Biochemist: Which surface of the target does this minibinder cover? The target is an acyl-CoA thioesterase from Chloroflexota: MRRGHYRFGAPVRVRWQECDAQGIAFNGSYLGWLEVAQAEYFRNLGFSIYRVAANGYFDSAVVKVTIEYKAPVRVDEMLDLRARVGRIGNTSLTLEVAIFSESGGPDDPPLTTIESVYVGYYADTGGTRPVPDSIRELVGAWENAGEILPLANFPELAAAQGQ

The starting binder has 87 residues: GDDDDDDDFRELMRRAYEEVRPEAADQDPDFERDPNAGLTIDFQLKRGGIVDVTLRYTSRITGEEYVARIRFRRNPDDDDVSVEVLN

Predicted starting complex, target first:
Amino acid sequence: MRRGHYRFGAPVRVRWQECDAQGIAFNGSYLGWLEVAQAEYFRNLGFSIYRVAANGYFDSAVVKVTIEYKAPVRVDEMLDLRARVGRIGNTSLTLEVAIFSESGGPDDPPLTTIESVYVGYYADTGGTRPVPDSIRELVGAWENAGEILPLANFPELAAAQGQ
Amino acid sequence: GDDDDDDDFRELMRRAYEEVRPEAADQDPDFERDPNAGLTIDFQLKRGGIVDVTLRYTSRITGEEYVARIRFRRNPDDDDVSVEVLN
Repeated sequence: MRRGHYRFGAPVRVRWQECDAQGIAFNGSYLGWLEVAQAEYFRNLGFSIYRVAANGYFDSAVVKVTIEYKAPVRVDEMLDLRARVGRIGNTSLTLEVAIFSESGGPDDPPLTTIESVYVGYYADTGGTRPVPDSIRELVGAWENAGEILPLANFPELAAAQGQ
Repeated sequence: GDDDDDDDFRELMRRAYEEVRPEAADQDPDFERDPNAGLTIDFQLKRGGIVDVTLRYTSRITGEEYVARIRFRRNPDDDDVSVEVLN
């Protein structure tokens, strides 16, 4: 899938500690970049996934990750981490991530693709819980139209974010 | 999760890769240039502290797939994590 399939992107510079002695990224380093993509995706929509979970609004846990390594990632390369939410189920959310070289052209294929599935849960009981309507609406507006809805439309989420 | 959980998960991934590096990848002439080439990693977190990891390597020369499956299990009575190859 090409870079333009994704509305959201975040830059990351590959560090030496993420790479082997030949300067090629370890396969586990991509989990760190996945977390950056997830966190920055929702920050673009107005909230920190860490803060709202800490304040009791919504907790989620990763339950499945699939990583396809298509081309190497090298030390000191600037990456364009592209992300979209491809699906929201009742209790689940699927984040689709594609990693591009920032210096690459718009038609270049991704270096890596990642699919990550998250499930909402209640921290006190461990039971699964629905994805909040606030998150559905924020994601929907962004994915369908590139619009960021005001967080004030969702008072409980806004309070959990500290706004 | 906190930062300690993230470090634990990265260590499990490292152990999984080291335990089951496909033998056929050693014969791939491009392996040393790109040791991840042709690799797909799928992992699923299950109840009971279980993480199942599937590593799938496709040779760029032959098109053959080499599949390794590993189960990590956190012992609830201590901090140990057991490793079982499921092939």

Structural biologist: It covers an exposed strand, V62 to Y69, a neighbouring helical patch around N27, G28 and L31, and nearby loops. The binder's first strand pairs with that target strand, while its first helix lies over the patch. All structures and binding outcomes here are computed, not measured.

Biochemist: Binder loop residue N36 hydrogen-bonds to the backbone of target A25 and rests against N27 and Y69. What is the net effect of N36F?

Structural biologist: A predicted loss in binding. The variant cannot be placed reliably, so its contacts are unknown, but a phenyl ring cannot supply the amide's hydrogen bond. The starting design stays as the reference, the best so far, on which each variant is built.

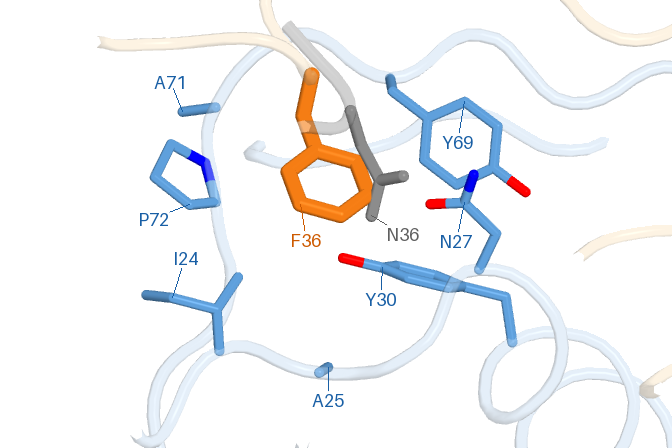
N36F near target A25, N27 and Y69, with the old side chain gray, the new one orange and target residues blue. Each close-up shows one of several predicted models, with close polar atoms joined by dashes; the description keeps to bonds found in a majority of the models.

Biochemist: Binder F43 pairs its backbone with target V65 and packs against it. True or false: F43Q changes binding very little.

Structural biologist: False; predicted binding deteriorates sharply, and no convincing placement emerges. Glutamine has the same backbone groups, so the pairing probably needs hydrophobic support from the side chain.

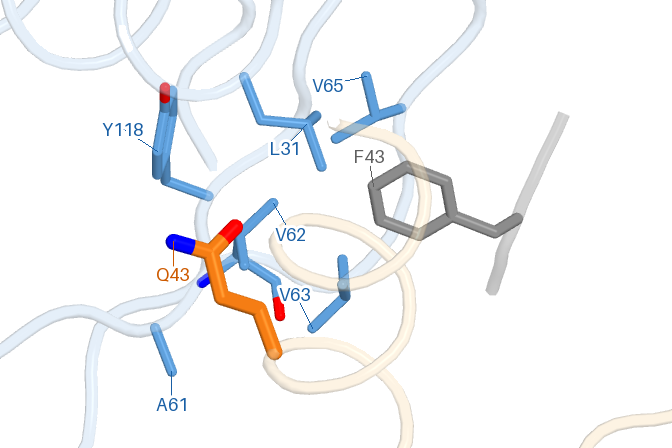
F43Q, overlaid on the earlier pose, near target L31, V63 and V65.

Biochemist: F9, in the binder's first helix, only grazes target L31. Verdict on F9R?

Structural biologist: Beneficial, as modelled. R9 settles against L31, perhaps using its flexible hydrocarbon stem while its charge stays in water. This becomes the reference.

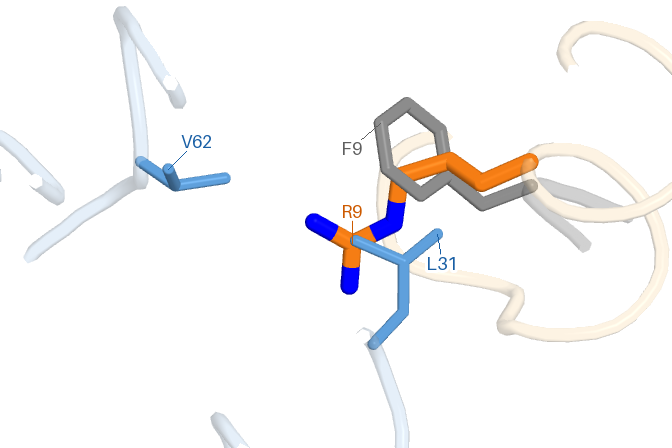
F9R beside target L31 and V62.

Biochemist: On that helix, M13 now touches target N27, G28 and L31. Does binding survive M13I intact?

Structural biologist: No, it is predicted to weaken. Isoleucine keeps only L31, suggesting that a shorter, branched side chain cannot span the patch. M13 stays.

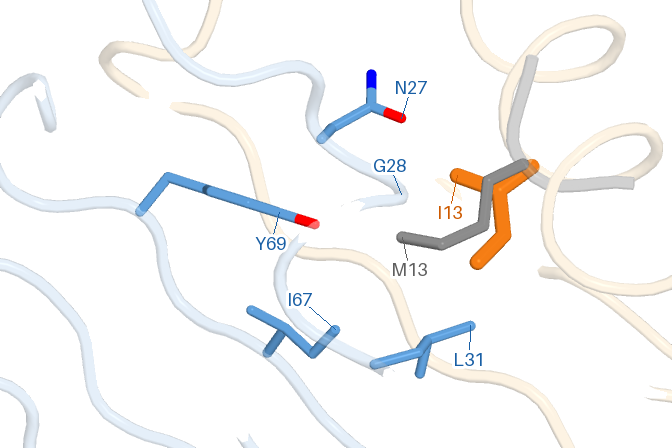
M13I near target N27, G28 and L31.

Biochemist: Binder I41 pairs with the backbone of target I67 and lies against N27 and Y69. Does I41H weaken or strengthen the grip?

Structural biologist: It greatly weakens the predicted grip, leaving no dependable pose. A polar ring probably suits this sheltered strand position poorly.

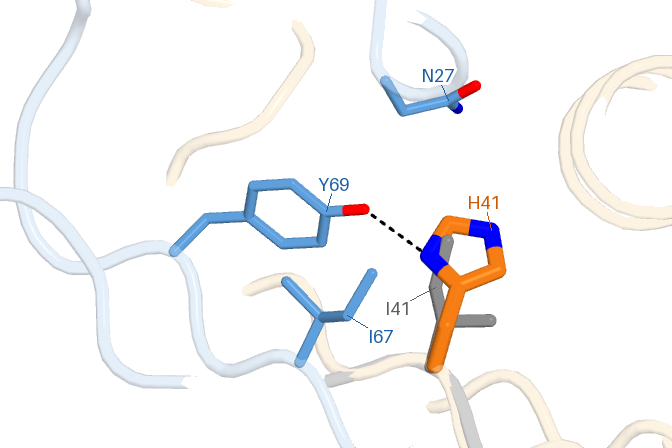
I41H beside target N27, I67 and Y69.

Biochemist: Back to binder M13, over target N27, G28 and L31. Is M13L favourable or unfavourable?

Structural biologist: Unfavourable, by prediction. Leucine merely brushes L31. As with isoleucine, hydrophobicity seems insufficient without methionine's reach and flexibility.

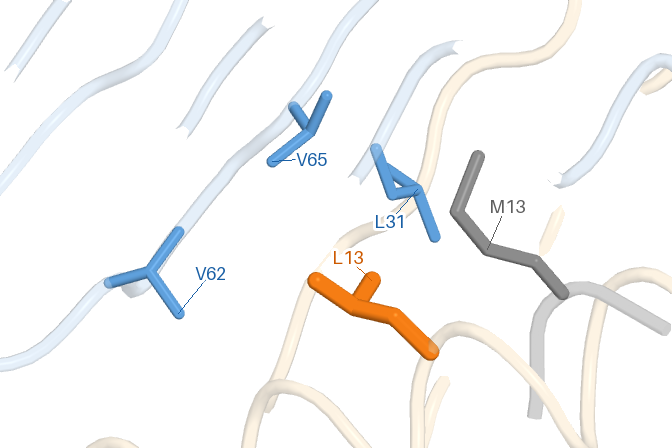
M13L near target L31, V62 and V65, with the old binder overlaid on the new pose.

Biochemist: Binder Y17, further along the helix, hardly meets target N27. What is the net effect of Y17I?

Structural biologist: A large computed gain, and a new reference. I17 packs against target N27, G28 and L31, while binder D6 picks up target S60, A61 and a hydrogen bond to the V62 backbone. Removing the bulky ring may let the whole helix seat better.

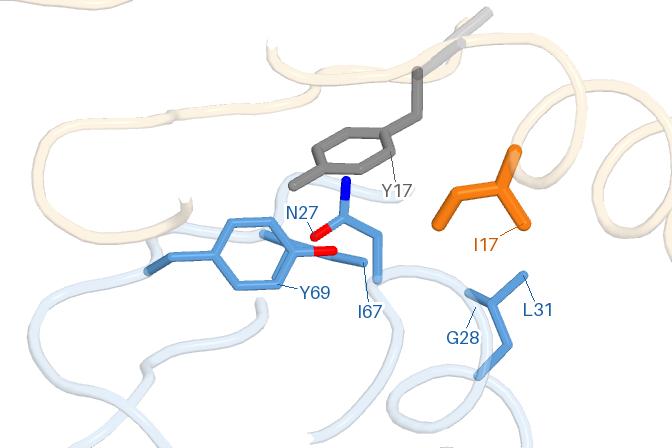
Y17I near target N27, G28 and L31, with the old binder overlaid on the new pose.

Biochemist: The binder's helical R10 hydrogen-bonds to target Q38. True or false: R10M makes little difference.

Structural biologist: False; modelled binding falls steeply. Methionine just skims target L31 and V62, and binder D6 leaves target S60. Arginine's polar tip likely helps position the helix, and R10 stays.

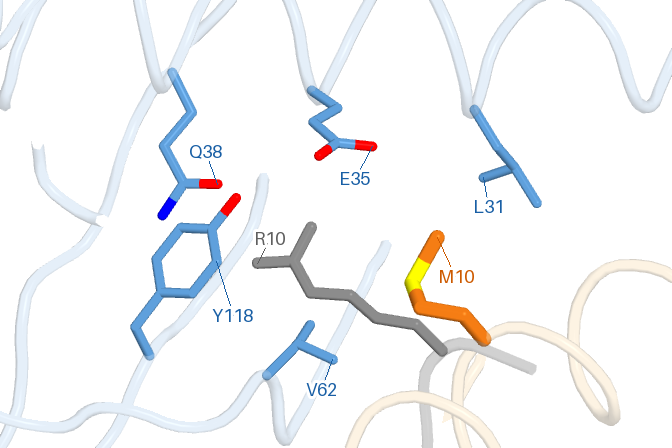
R10M among target L31, Q38 and V62.

Biochemist: Binder I17 covers target N27, G28 and L31. Verdict on I17V?

Structural biologist: Detrimental, in the prediction. Valine touches the same residues, though binder D6 loses target S60. Isoleucine may be the better fit, with valine too small and tyrosine too bulky.

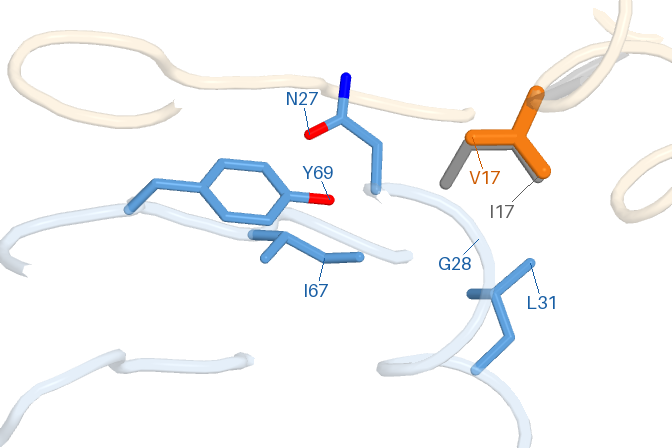
I17V against target N27, G28 and L31.

Biochemist: Binder loop residue R33 grazes target I24, while binder strand residue D42 forms a salt bridge with target K64 and a hydrogen bond with T66. Does binding survive R33L plus D42I intact?

Structural biologist: No, it is expected to weaken greatly. L33 has no lasting contact, and I42 touches K64 and T66 without the polar bonds. The pose shifts: binder M13 gains target N27, but binder D6 trades its contacts with target S60 to V62 for a place near the like-charged E35. Losing the salt bridge may matter, but neither mutation is tested alone.

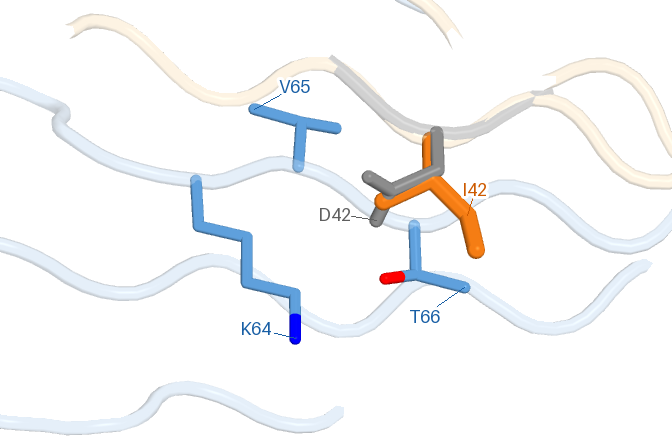
D42I beside target K64, V65 and T66.

Biochemist: Binder loop residue D4 brushes target A61, and Y66, in the binder's third strand, has no stable target contact. Do D4Y and Y66M together weaken or strengthen the grip?

Structural biologist: They strengthen the predicted grip, and both enter the reference. Neither new residue holds onto the target. The binder shifts, bringing its R10 onto target G28 and its M13 onto N27, while its D6 leaves target S60 to V62 and approaches E35. These contacts don't readily explain the gain, and neither mutation can be credited alone.

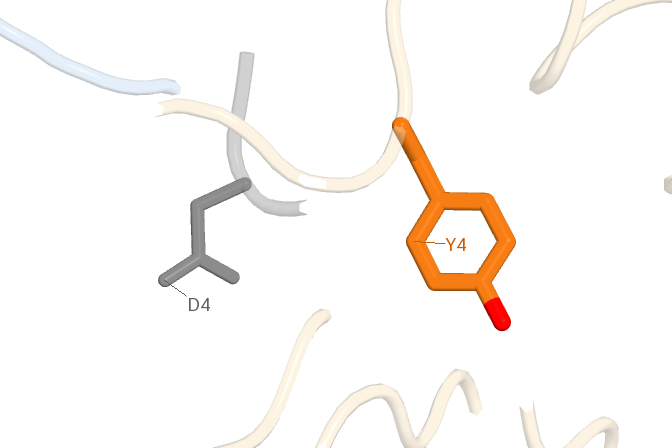
D4Y, with the old binder overlaid on the new pose and no target residue near enough to draw.

Biochemist: Binder loop residue L39 meets target Y69 through both backbone hydrogen bonding and packing. Is L39I favourable or unfavourable?

Structural biologist: Unfavourable, as computed. Isoleucine keeps both interactions, but the pose moves: binder D6 returns to target A61 and V62, binder R10 swaps G28 for Q38, and binder M13 loses N27. Branching nearer the backbone may alter how the binder sits. L39 stays.

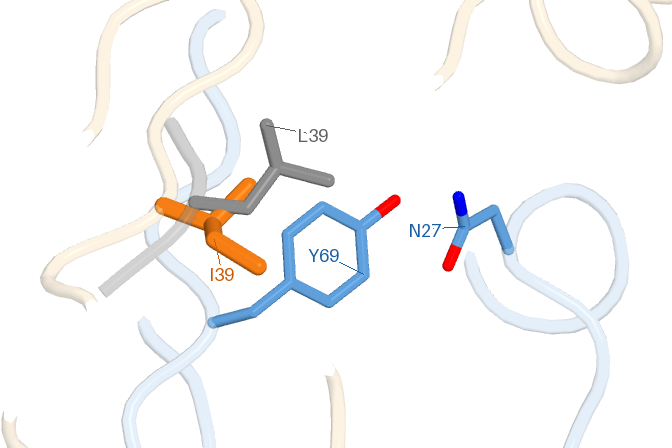
L39I beside target N27 and Y69.

Biochemist: Binder loop residue E32 leans on target N27 and makes a backbone hydrogen bond with it. What is the net effect of E32Y?

Structural biologist: A net loss in predicted binding. The hydrogen bond remains but the packing goes, perhaps because the ring cannot lie where glutamate does.

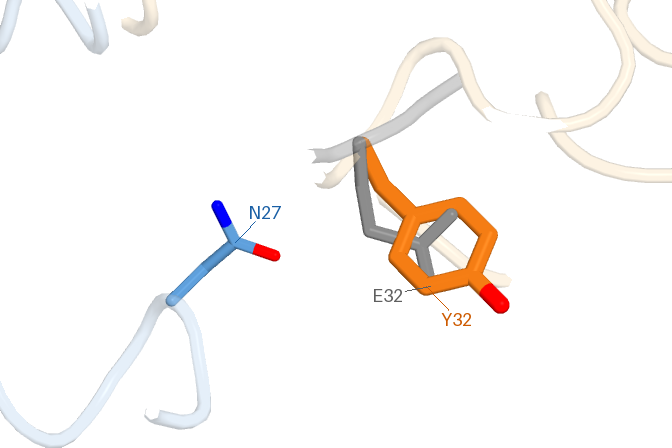
E32Y next to target N27.

Biochemist: L55, in the binder's second strand, makes no persistent target contact. True or false: L55A changes binding very little.

Structural biologist: False; predicted binding drops heavily. Alanine also stays clear of the target, yet the loop contacts change. Binder E32 loses target N27, and binder R33 loses its salt bridge to D20, while binder D34 and N36 gain target P72 and Y69, respectively. Leucine probably supports the fold that positions this loop.

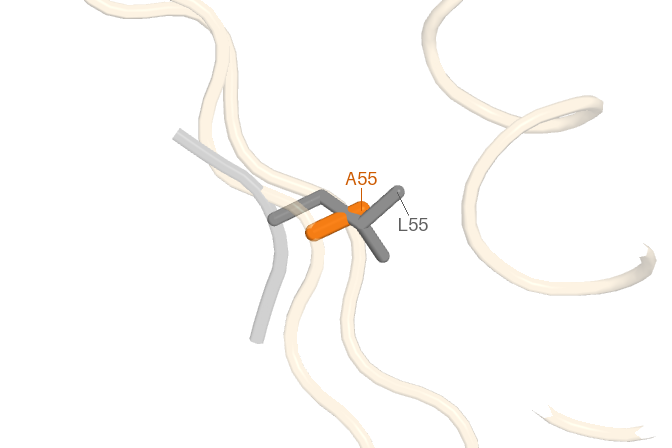
L55A, with no target residue near enough to draw.

Biochemist: Binder E32 again, with its packing and backbone bond to target N27. Verdict on E32V?

Structural biologist: Detrimental to modelled binding. Valine keeps no steady hold on the target, and its neighbour R33 loses target D20 and I24. Like tyrosine, it may fit this loop less well than flexible, polar glutamate.

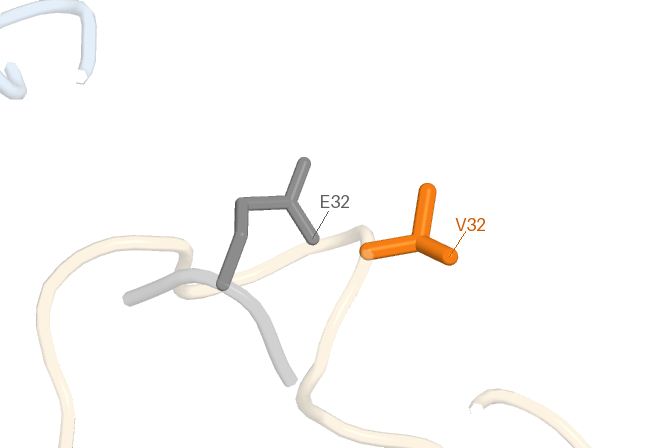
E32V, with the old binder overlaid on the new pose and no target residue near enough to draw.

Biochemist: Which design comes out best overall?

Structural biologist: The one carrying D4Y, F9R, Y17I and Y66M. Its interface is confidently modelled, and it is predicted to bind far better than the start: GDDYDDDDRRELMRRAIEEVRPEAADQDPDFERDPNAGLTIDFQLKRGGIVDVTLRYTSRITGEEMVARIRFRRNPDDDDVSVEVLN

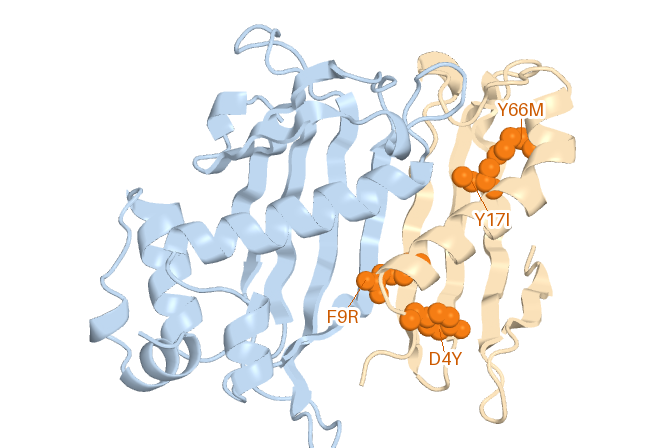
The final complex, with the target pale blue, the binder pale orange and the mutated side chains as orange spheres.

Biochemist: So what does this target want from a binder?

Structural biologist: The predictions favour backbone pairing of binder L39, I41, F43 and L45 with target Y69, I67, V65 and V63, supported by hydrophobic side chains. Binder D42 complements target K64 and T66, although its contribution is not isolated.

Over the target's helical patch and nearby V62, they favour a binder helix with arginines at 9 and 10, a long, flexible methionine at 13 and a medium-sized isoleucine at 17. The binder's loop does best with glutamate at 32 against target N27, alongside binder R33 bridging to target D20.

They argue against polar replacements at binder positions 41 and 43, branched residues at 13, isoleucine at 39, aromatic rings at 17, 32 and 36, and trimming L55, which seems to support the interface without touching the target.